The starting design is a helical minibinder of 71 residues with no reliably predicted way of sitting on its target, ribosome-binding factor A from Betaproteobacteria. Every structure and binding effect described here is computed, not measured.

Target sequence: MAKSTLRAGRLRDYLLREISELVRSKVRDPRVGQITITDVEVSPDGSFARVYFTRLGDDQNKEVLEKILNNAQGFVRSCVAKNLNMRVMPNIAFKYDDSMEHGDRISRLLAAANLKT

Starting design: MSFEELVEILKKSPGNAEEVVEAFFKAGGSLVELFKVILRLEEEGDLEAPAATFEVTQKRYAANIARQRSQ

Co-folded model of the target and the binder:
Amino acid sequence: MAKSTLRAGRLRDYLLREISELVRSKVRDPRVGQITITDVEVSPDGSFARVYFTRLGDDQNKEVLEKILNNAQGFVRSCVAKNLNMRVMPNIAFKYDDSMEHGDRISRLLAAANLKT
Amino acid sequence: MSFEELVEILKKSPGNAEEVVEAFFKAGGSLVELFKVILRLEEEGDLEAPAATFEVTQKRYAANIARQRSQ
């Protein structure tokens, strides 16, 4: 129980590092451009990982970008599995990270609160 | 640690936000989830907890981005 939780955190960190490197160095589709892996969320049993990404300049075509990356997930999974010293490689899904939009809203709300002081 | 547990801990102890966020992250939690926790805290009308949690979460998010540029 506790060991599987610690393993999930270590797998998250490992996948974040390895997928970031692969995307930067090996994903060559020009429609993808320069993307940043912002976070990885691993299921409790380690069988699934959601890989969050963003792209510079607020891309209006984020759904297309998600589809392109998810079509390449088999390639990413295969490359990471070659370097992985674990028995099972999780299935991967890419998801656009819109946390910057949430961060803007939070910043505005906090600034408004400060002005009321 | 669940979403609801995080919200409750941060409401009760906003001064401990750095320690709580670090523990959540070390346990495999995601920064995306932390942004959602911050929004929930703001919805409930608490200002101290969301501000403290946002500061720590934003630092970690920026660090993740910066690490990728170093390679």
């Amino acid at each position: 129980m506790a060991k599987s939780t610690l393993r999930a955190g270590r797998l998250r960190d490992y996948l974040l590092r390895e997928i970031s490197e692969l995307v930067r160095s090996k994903v060559r589709d020009p429609r993808v451009g320069q993307i940043t892996i912002t976070d990885v969320e691993v299921s409790p049993d380690g069988s699934f990982a959601r890989v969050y990404f963003t792209r510079l300049g607020d891309d209006q075509n984020k759904e297309v970008l998600e589809k392109i990356l998810n079509n390449a997930q088999g390639f990413v999974r295969s490359c990471v599995a070659k370097n992985l010293n674990m028995r099972v490689m999780p299935n991967i899904a890419f998801k656009y990270d819109d946390s910057m939009e949430h961060g803007d809203r939070i910043s505005r709300l906090l600034a408004a609160a400060n002005l009321k002081t | 640690m669940s979403f609801e547990e995080l919200v409750e801990i941060l409401k009760k102890s906003p001064g401990n936000a750095e320690e709580v966020v670090e523990a959540f992250f070390k346990a495999g939690g995601s920064l995306v989830e932390l942004f959602k926790v911050i929004l929930r805290l703001e919805e409930e009308g608490d200002l101290e907890a969301p501000a403290a949690t946002f500061e720590v979460t934003q630092k970690r998010y920026a660090a993740n981005i910066a690490r990728q540029r170093s390679q």

Each round makes substitutions in the binder's parent sequence, the best design so far, and is judged against it.

## Round 1: L31Y, A51H, Q71D

What do two new rings and an acidic tail do? They give a predicted loss. Neither design settles into a dependable position, so contacts cannot explain it.

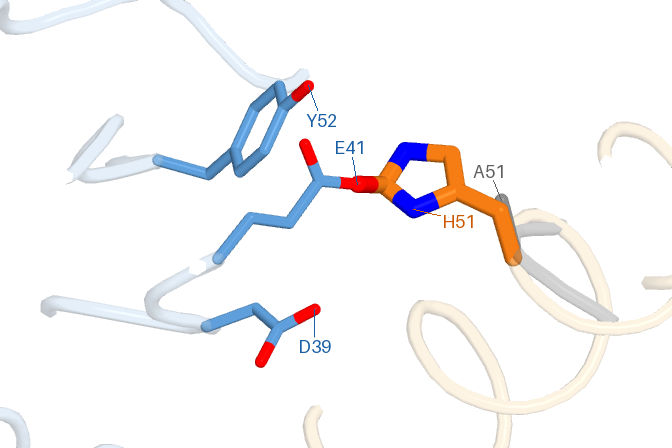
A51H near target D39, E41 and Y52, with the old binder laid onto the new pose, the old side chain gray, the new one orange and target residues blue. Here and below, any dashes link polar atoms that lie close in one sampled model; some don't hold up in repeat predictions, and the text doesn't count them.

## Round 2: G29Q, F35P, E42V

How does a loop glutamine fare alongside proline and valine in helix 3? The variant ranks worse. Proline may disrupt the helix, but the placement is too uncertain to interpret.

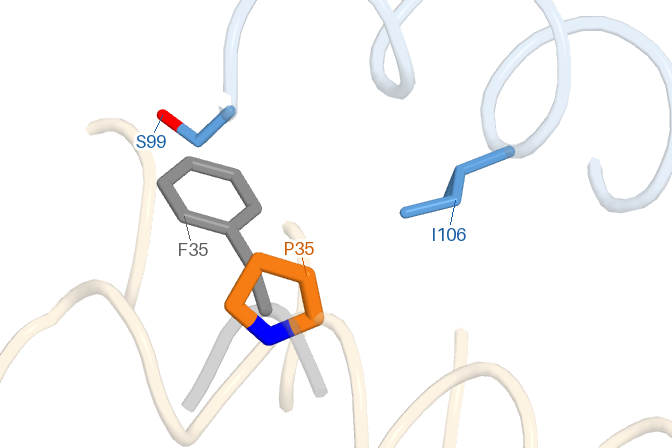
F35P with target S99 and I106.

## Round 3: V32I, A51D, Y61V

What if helix 3 takes an isoleucine while helix 4 gains an acid and gives up a ring? This is expected to hurt, again with no trustworthy contacts to say why.

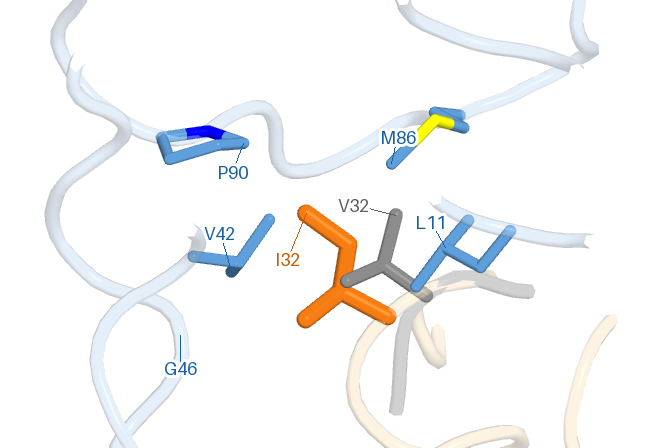
V32I near target L11, V42 and M86, with the old binder laid onto the new pose.

## Round 4: F25R, A27E, E33T

What comes of adding opposite charges to helix 2 and removing an acid from helix 3? A large predicted gain follows, and this becomes the parent sequence.

The binder now has a defined position. Its R25 forms a salt bridge with target D39 and a backbone hydrogen bond to target R12, despite the two arginines' like charges. Binder E27 grazes target A8 and V42, while T33 brushes the target's E41, which the old glutamate might have repelled. Better charge matching is plausible, though no substitution is isolated.

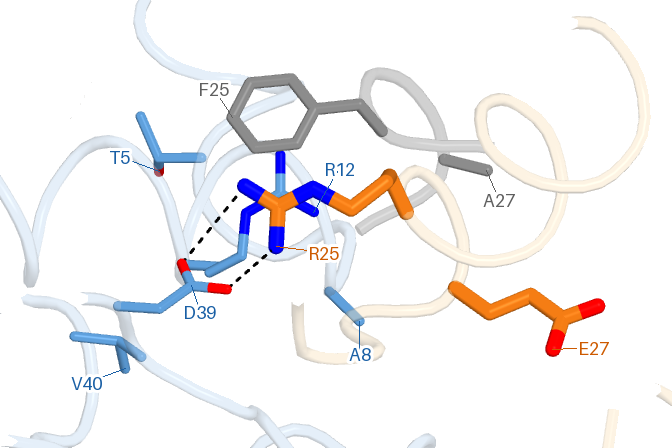
F25R and A27E with target A8, R12 and D39.

## Round 5: V32A, P50L, Q68L

How about an alanine in helix 3 and two leucines in helix 4? The modelled interaction gets weaker.

Binder A32 keeps target Y52 but loses D97, and position 50 trades target L109 for I106 and L110. Binder Q68 hydrogen-bonds to the backbone of target I37; leucine's side chain cannot, and rests on target L16 instead. Binder K26 also loses its backbone bond to target G9.

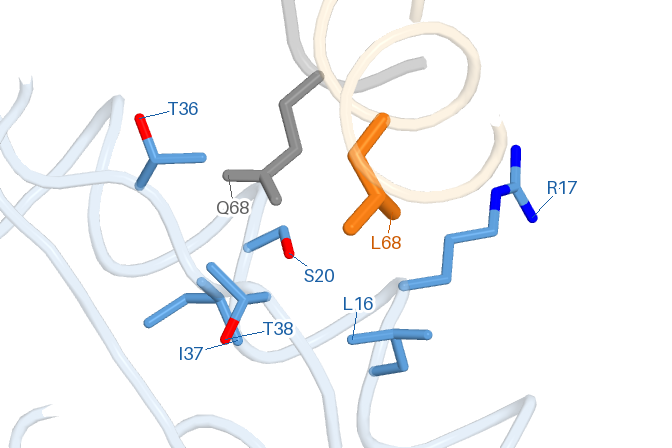
Q68L with target L16, S20 and I37.

## Round 6: R25E, L31A, N64H

What follows a charge reversal at 25, with alanine at 31 and histidine at 64? The design ranks far worse and has no reliable placement.

In the parent sequence, R25 and L31 both contact target D39, and N64 bonds to the backbone of target T38. Glutamate at 25 would face an acid, a likely but unproven cause.

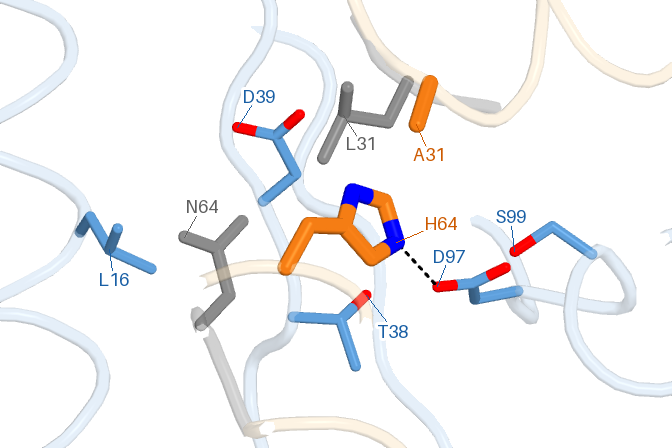
N64H and L31A with target L16, T38 and D39.

## Round 7: F54L, Y61K, Q68R

Suppose helix 4 gives up two aromatics and takes on two positive charges? The predicted loss is large, and the pose becomes uncertain.

All three original residues touch the target: F54 lies against its I106 and L110, Y61 hydrogen-bonds to its D97, and Q68 to its I37 backbone. The replacements may fit this surface less closely.

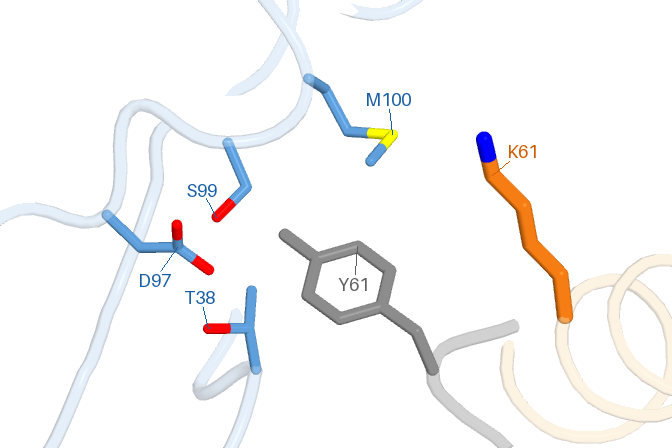
Y61K near target T38, D97 and M100, with the variant laid onto the earlier pose.

## Round 8: L31Y, V32A, P50L

What happens when V32A and P50L come with a tyrosine at 31? The design is predicted to bind more tightly, and all three carry forward.

Binder Y31 keeps the backbone bond to target D39, A32 stays on target Y52, and L50 lightly meets target I106 and L110. Binder S30 gains a hydrogen bond to target E41, while E42 and F54 add packing on the target helix. Round 5 differs at both 31 and 68, so tyrosine alone cannot be credited.

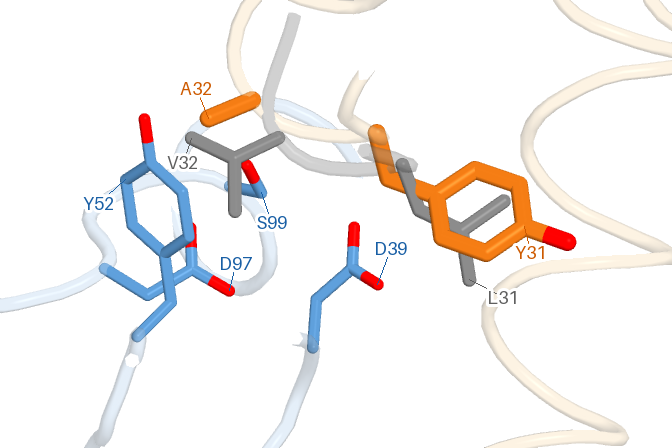
V32A and L31Y with target D39, Y52 and D97.

## Round 9: F35N, I38W, E42Y

How does helix 3 respond to a rearranged set of aromatics? The modelled interaction gets much weaker.

Binder N35 hydrogen-bonds to target S99 in place of phenylalanine's packing, and W38 still meets target I106. Neutral Y42 forfeits the salt bridge to target R105. Lost packing and charge pairing probably outweigh the new bond.

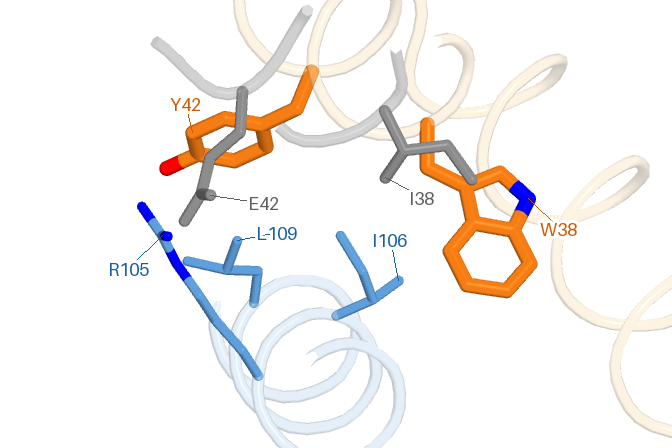
E42Y and I38W with target R105, I106 and L109.

## Round 10: G28Y, S30H, N64I

What do rings in the loop and an isoleucine at 64 bring? They are expected to hurt badly.

Binder position 30 loses its hydrogen bond to target E41, and 64 its bond to the backbone of target T38. Binder R25 also gives up its bonds to target R12 and D39, suggesting that a bulkier loop unsettles its neighbours.

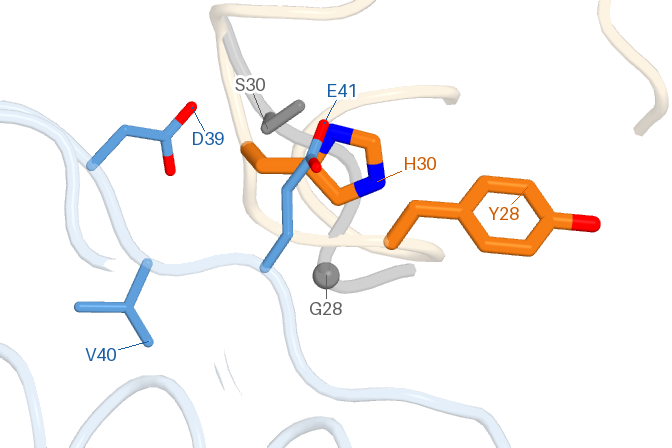
S30H and G28Y near target D39, V40 and E41, with the old binder laid onto the new pose.

## Round 11: E27A, Y31L, N64T

What if leucine returns to 31, joined by alanine and threonine? This ranks far worse.

Binder A27 loses a faint contact with target A8, and T64 touches target T38 without asparagine's hydrogen bond. Binder L31 retains the backbone bond to target D39. These modest changes do not fully explain the drop.

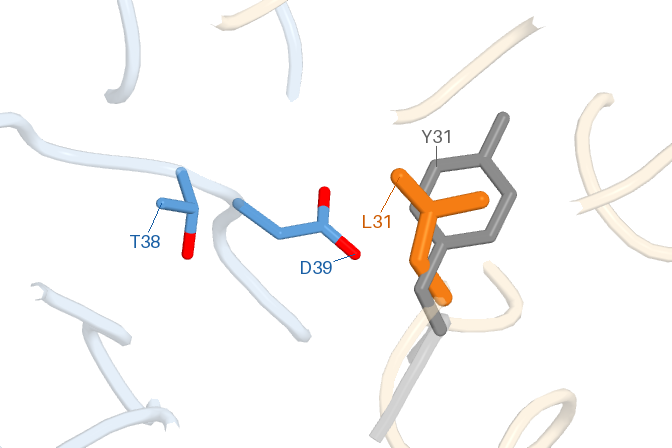
Y31L with target T38 and D39.

## Round 12: K36L, N64H, Q68L

Where do two leucines and a histidine lead? They yield a predicted gain and a new parent sequence.

Binder H64 preserves the bond to the backbone of target T38. L68 gives up a hydrogen bond to target S20 but lies against L16 and T38 there, whose methyl groups suit leucine. Position 36, previously without a steady partner, just reaches target H102. Binder G29, S30 and T33 add hydrogen bonds to target R12 or E41, so the benefit may be partly indirect. N64H and Q68L both appear in earlier losses, a reminder that a combination's result need not apply to each member.

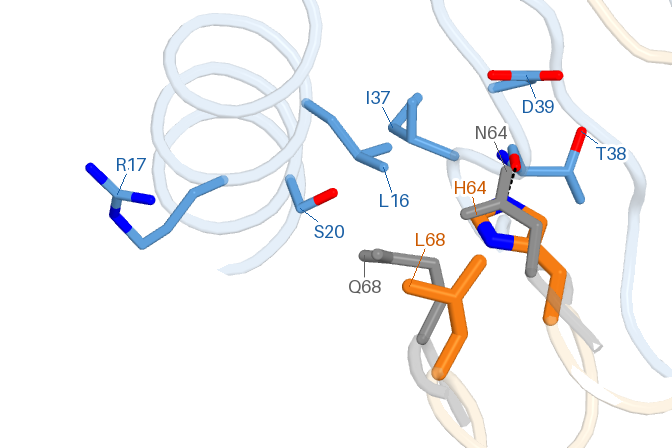
Q68L and N64H with target L16, S20 and T38.

## Round 13: I38L, L50K, F54P

What is the effect of leucine, lysine and proline facing the target helix? The variant is predicted to bind far more weakly, with no settled pose.

All three original residues contact target I106, and L50 and F54 also cover its L110. Lysine would bring charge to this greasy patch, while proline may distort binder helix 4.

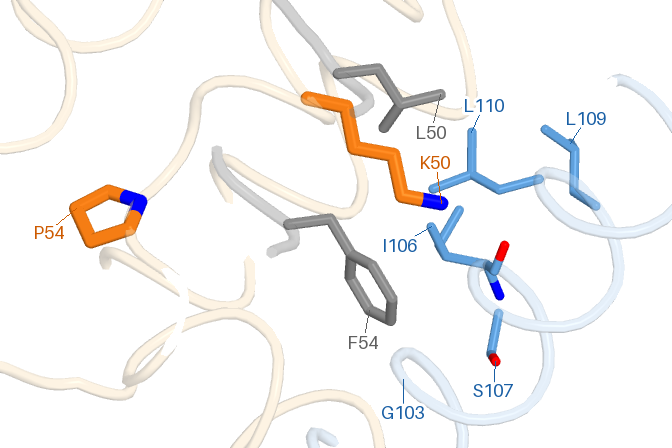
F54P and L50K near target I106 and L110, with the variant laid onto the earlier pose.

## Round 14: E27R, I38H, L39R

How do two arginines and a histidine fare? They produce a large predicted loss.

Binder R27 reaches target T5, but position 38 lets go of target I106. Position 39 trades packing on target H102 and I106 for a probably repulsive approach to its R105. The binder loop also loses backbone bonds.

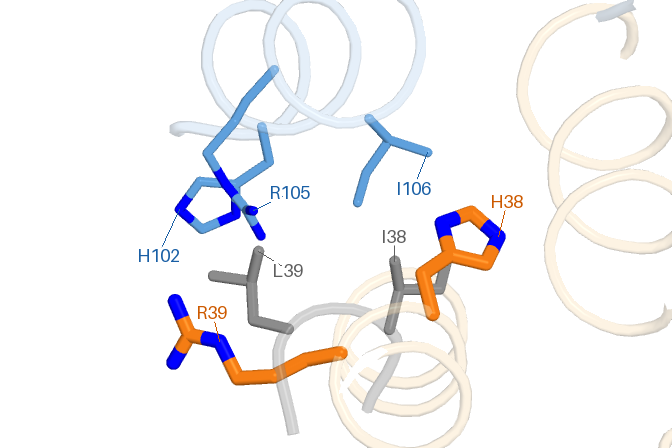
L39R and I38H with target H102, R105 and I106.

## Round 15: R25F, Y31L, A32R

What if 25 and 31 revert and arginine appears at 32? The result ranks much worse.

Binder R32 makes a salt bridge with target D97, but F25 has no steady contact and L31 lacks the backbone bond to target D39. The binder shifts, shedding its loop's backbone bonds to target R12, E41 and V42. The new bridge apparently cannot compensate.

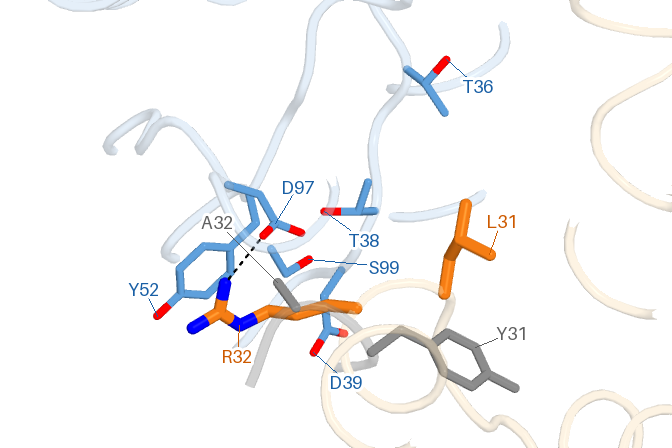
A32R and Y31L with target D39, Y52 and D97.

## Round 16: Y31Q, F35Y, L50K

What do three more polar side chains do? The modelled interaction weakens sharply, and its geometry becomes unreliable.

In the parent sequence, Y31 bonds through its backbone to target D39, F35 nestles against target S99, H102 and G103, and L50 covers target I106 and L110. An added hydroxyl at 35 or charge at 50 may be costly to bury.

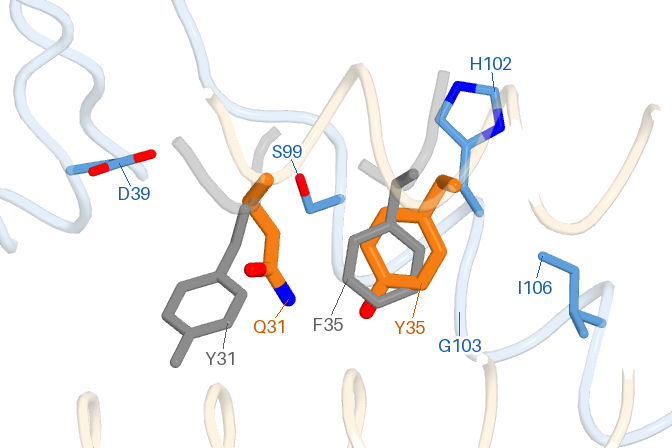
F35Y and Y31Q with target D39, S99, H102 and G103.

## Round 17: R25Y, G28E, L50Y

What about two tyrosines and a loop glutamate? The predicted loss is large, leaving no dependable pose.

Tyrosine cannot reproduce R25's salt bridge to target D39 and may crowd the site of binder L50. Binder G28 pairs backbone to backbone with target V42, which may require glycine's flexibility.

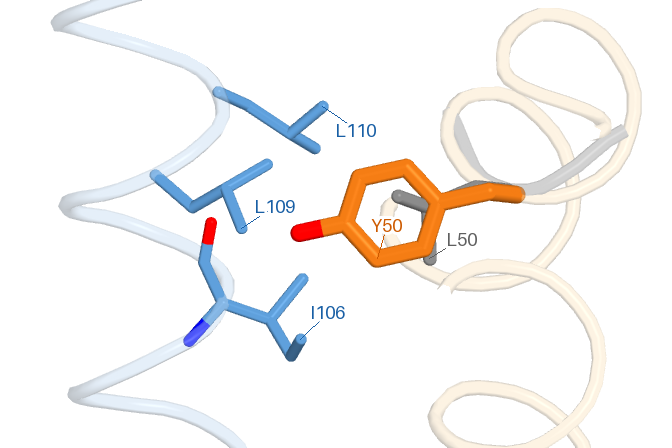
L50Y near target I106, L109 and L110, with the variant laid onto the earlier pose.

## Round 18: K26S, E27Q, Y31H

How does removing two charges from helix 2 combine with histidine at 31? It is expected to hurt a great deal.

Binder positions 26 and 27 only skim the target before and after, and H31 actually adds a hydrogen bond to target D39. The contacts leave this result unexplained.

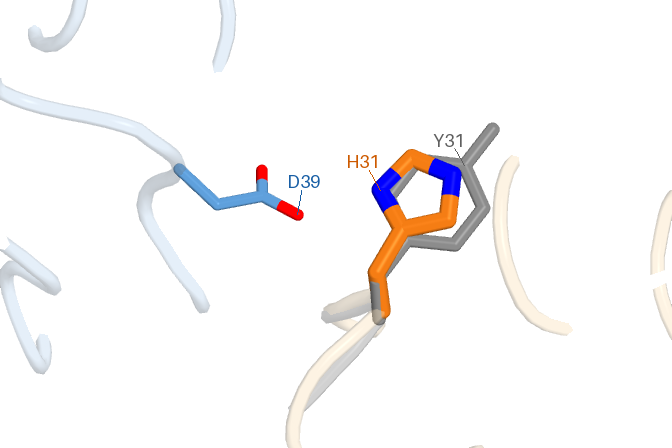
Y31H with target D39.

## Round 19: E27L, G29K, F35I

What comes of a loop lysine between two new branched side chains? The design is predicted to bind more weakly.

Binder L27 has no steady contact, and I35 misses target G103, which phenylalanine reaches. Backbone bonds from binder positions 25, 28 and 29 to target R12 and V42 disappear, perhaps because lysine reshapes the loop.

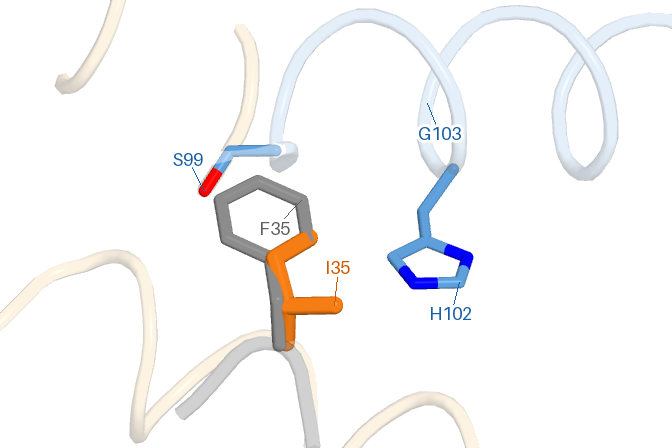
F35I with target S99, H102 and G103.

## What this target wants

The best design comes from round 12 and ranks far better than the start, with a confidently predicted interface. It carries F25R, A27E, L31Y, V32A, E33T, K36L, P50L, N64H and Q68L.

Final sequence: MSFEELVEILKKSPGNAEEVVEAFRKEGGSYATLFLVILRLEEEGDLEALAATFEVTQKRYAAHIARLRSQ

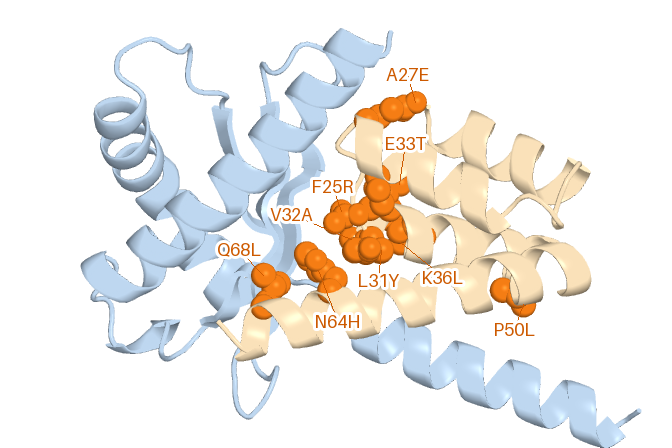
The final complex, with the target pale blue, the binder pale orange and side chains that differ from the start as orange spheres.

Because substitutions come in groups, preferences at single positions are inferences. Along the target strand from T38 to V42, the predictions favor polar pairing: a binder arginine at 25 for target D39, glycines at 28 and 29, small hydroxyl side chains at 30 and 33 for target E41, and histidine or asparagine at 64. Binder Y31 bonds through its backbone, and every variant replacing it ranks far worse, though its ring's role is unclear.

Along the target helix from S99 to L110, the predictions favor the binder's hydrophobic F35, I38, L39, L50 and F54, flanked by E42 pairing with target R105 and Y61 bonding to target D97. They disfavor charge on that hydrophobic face, new prolines within helices, bulk in the loop at 28 to 30, and giving up the arginine at 25.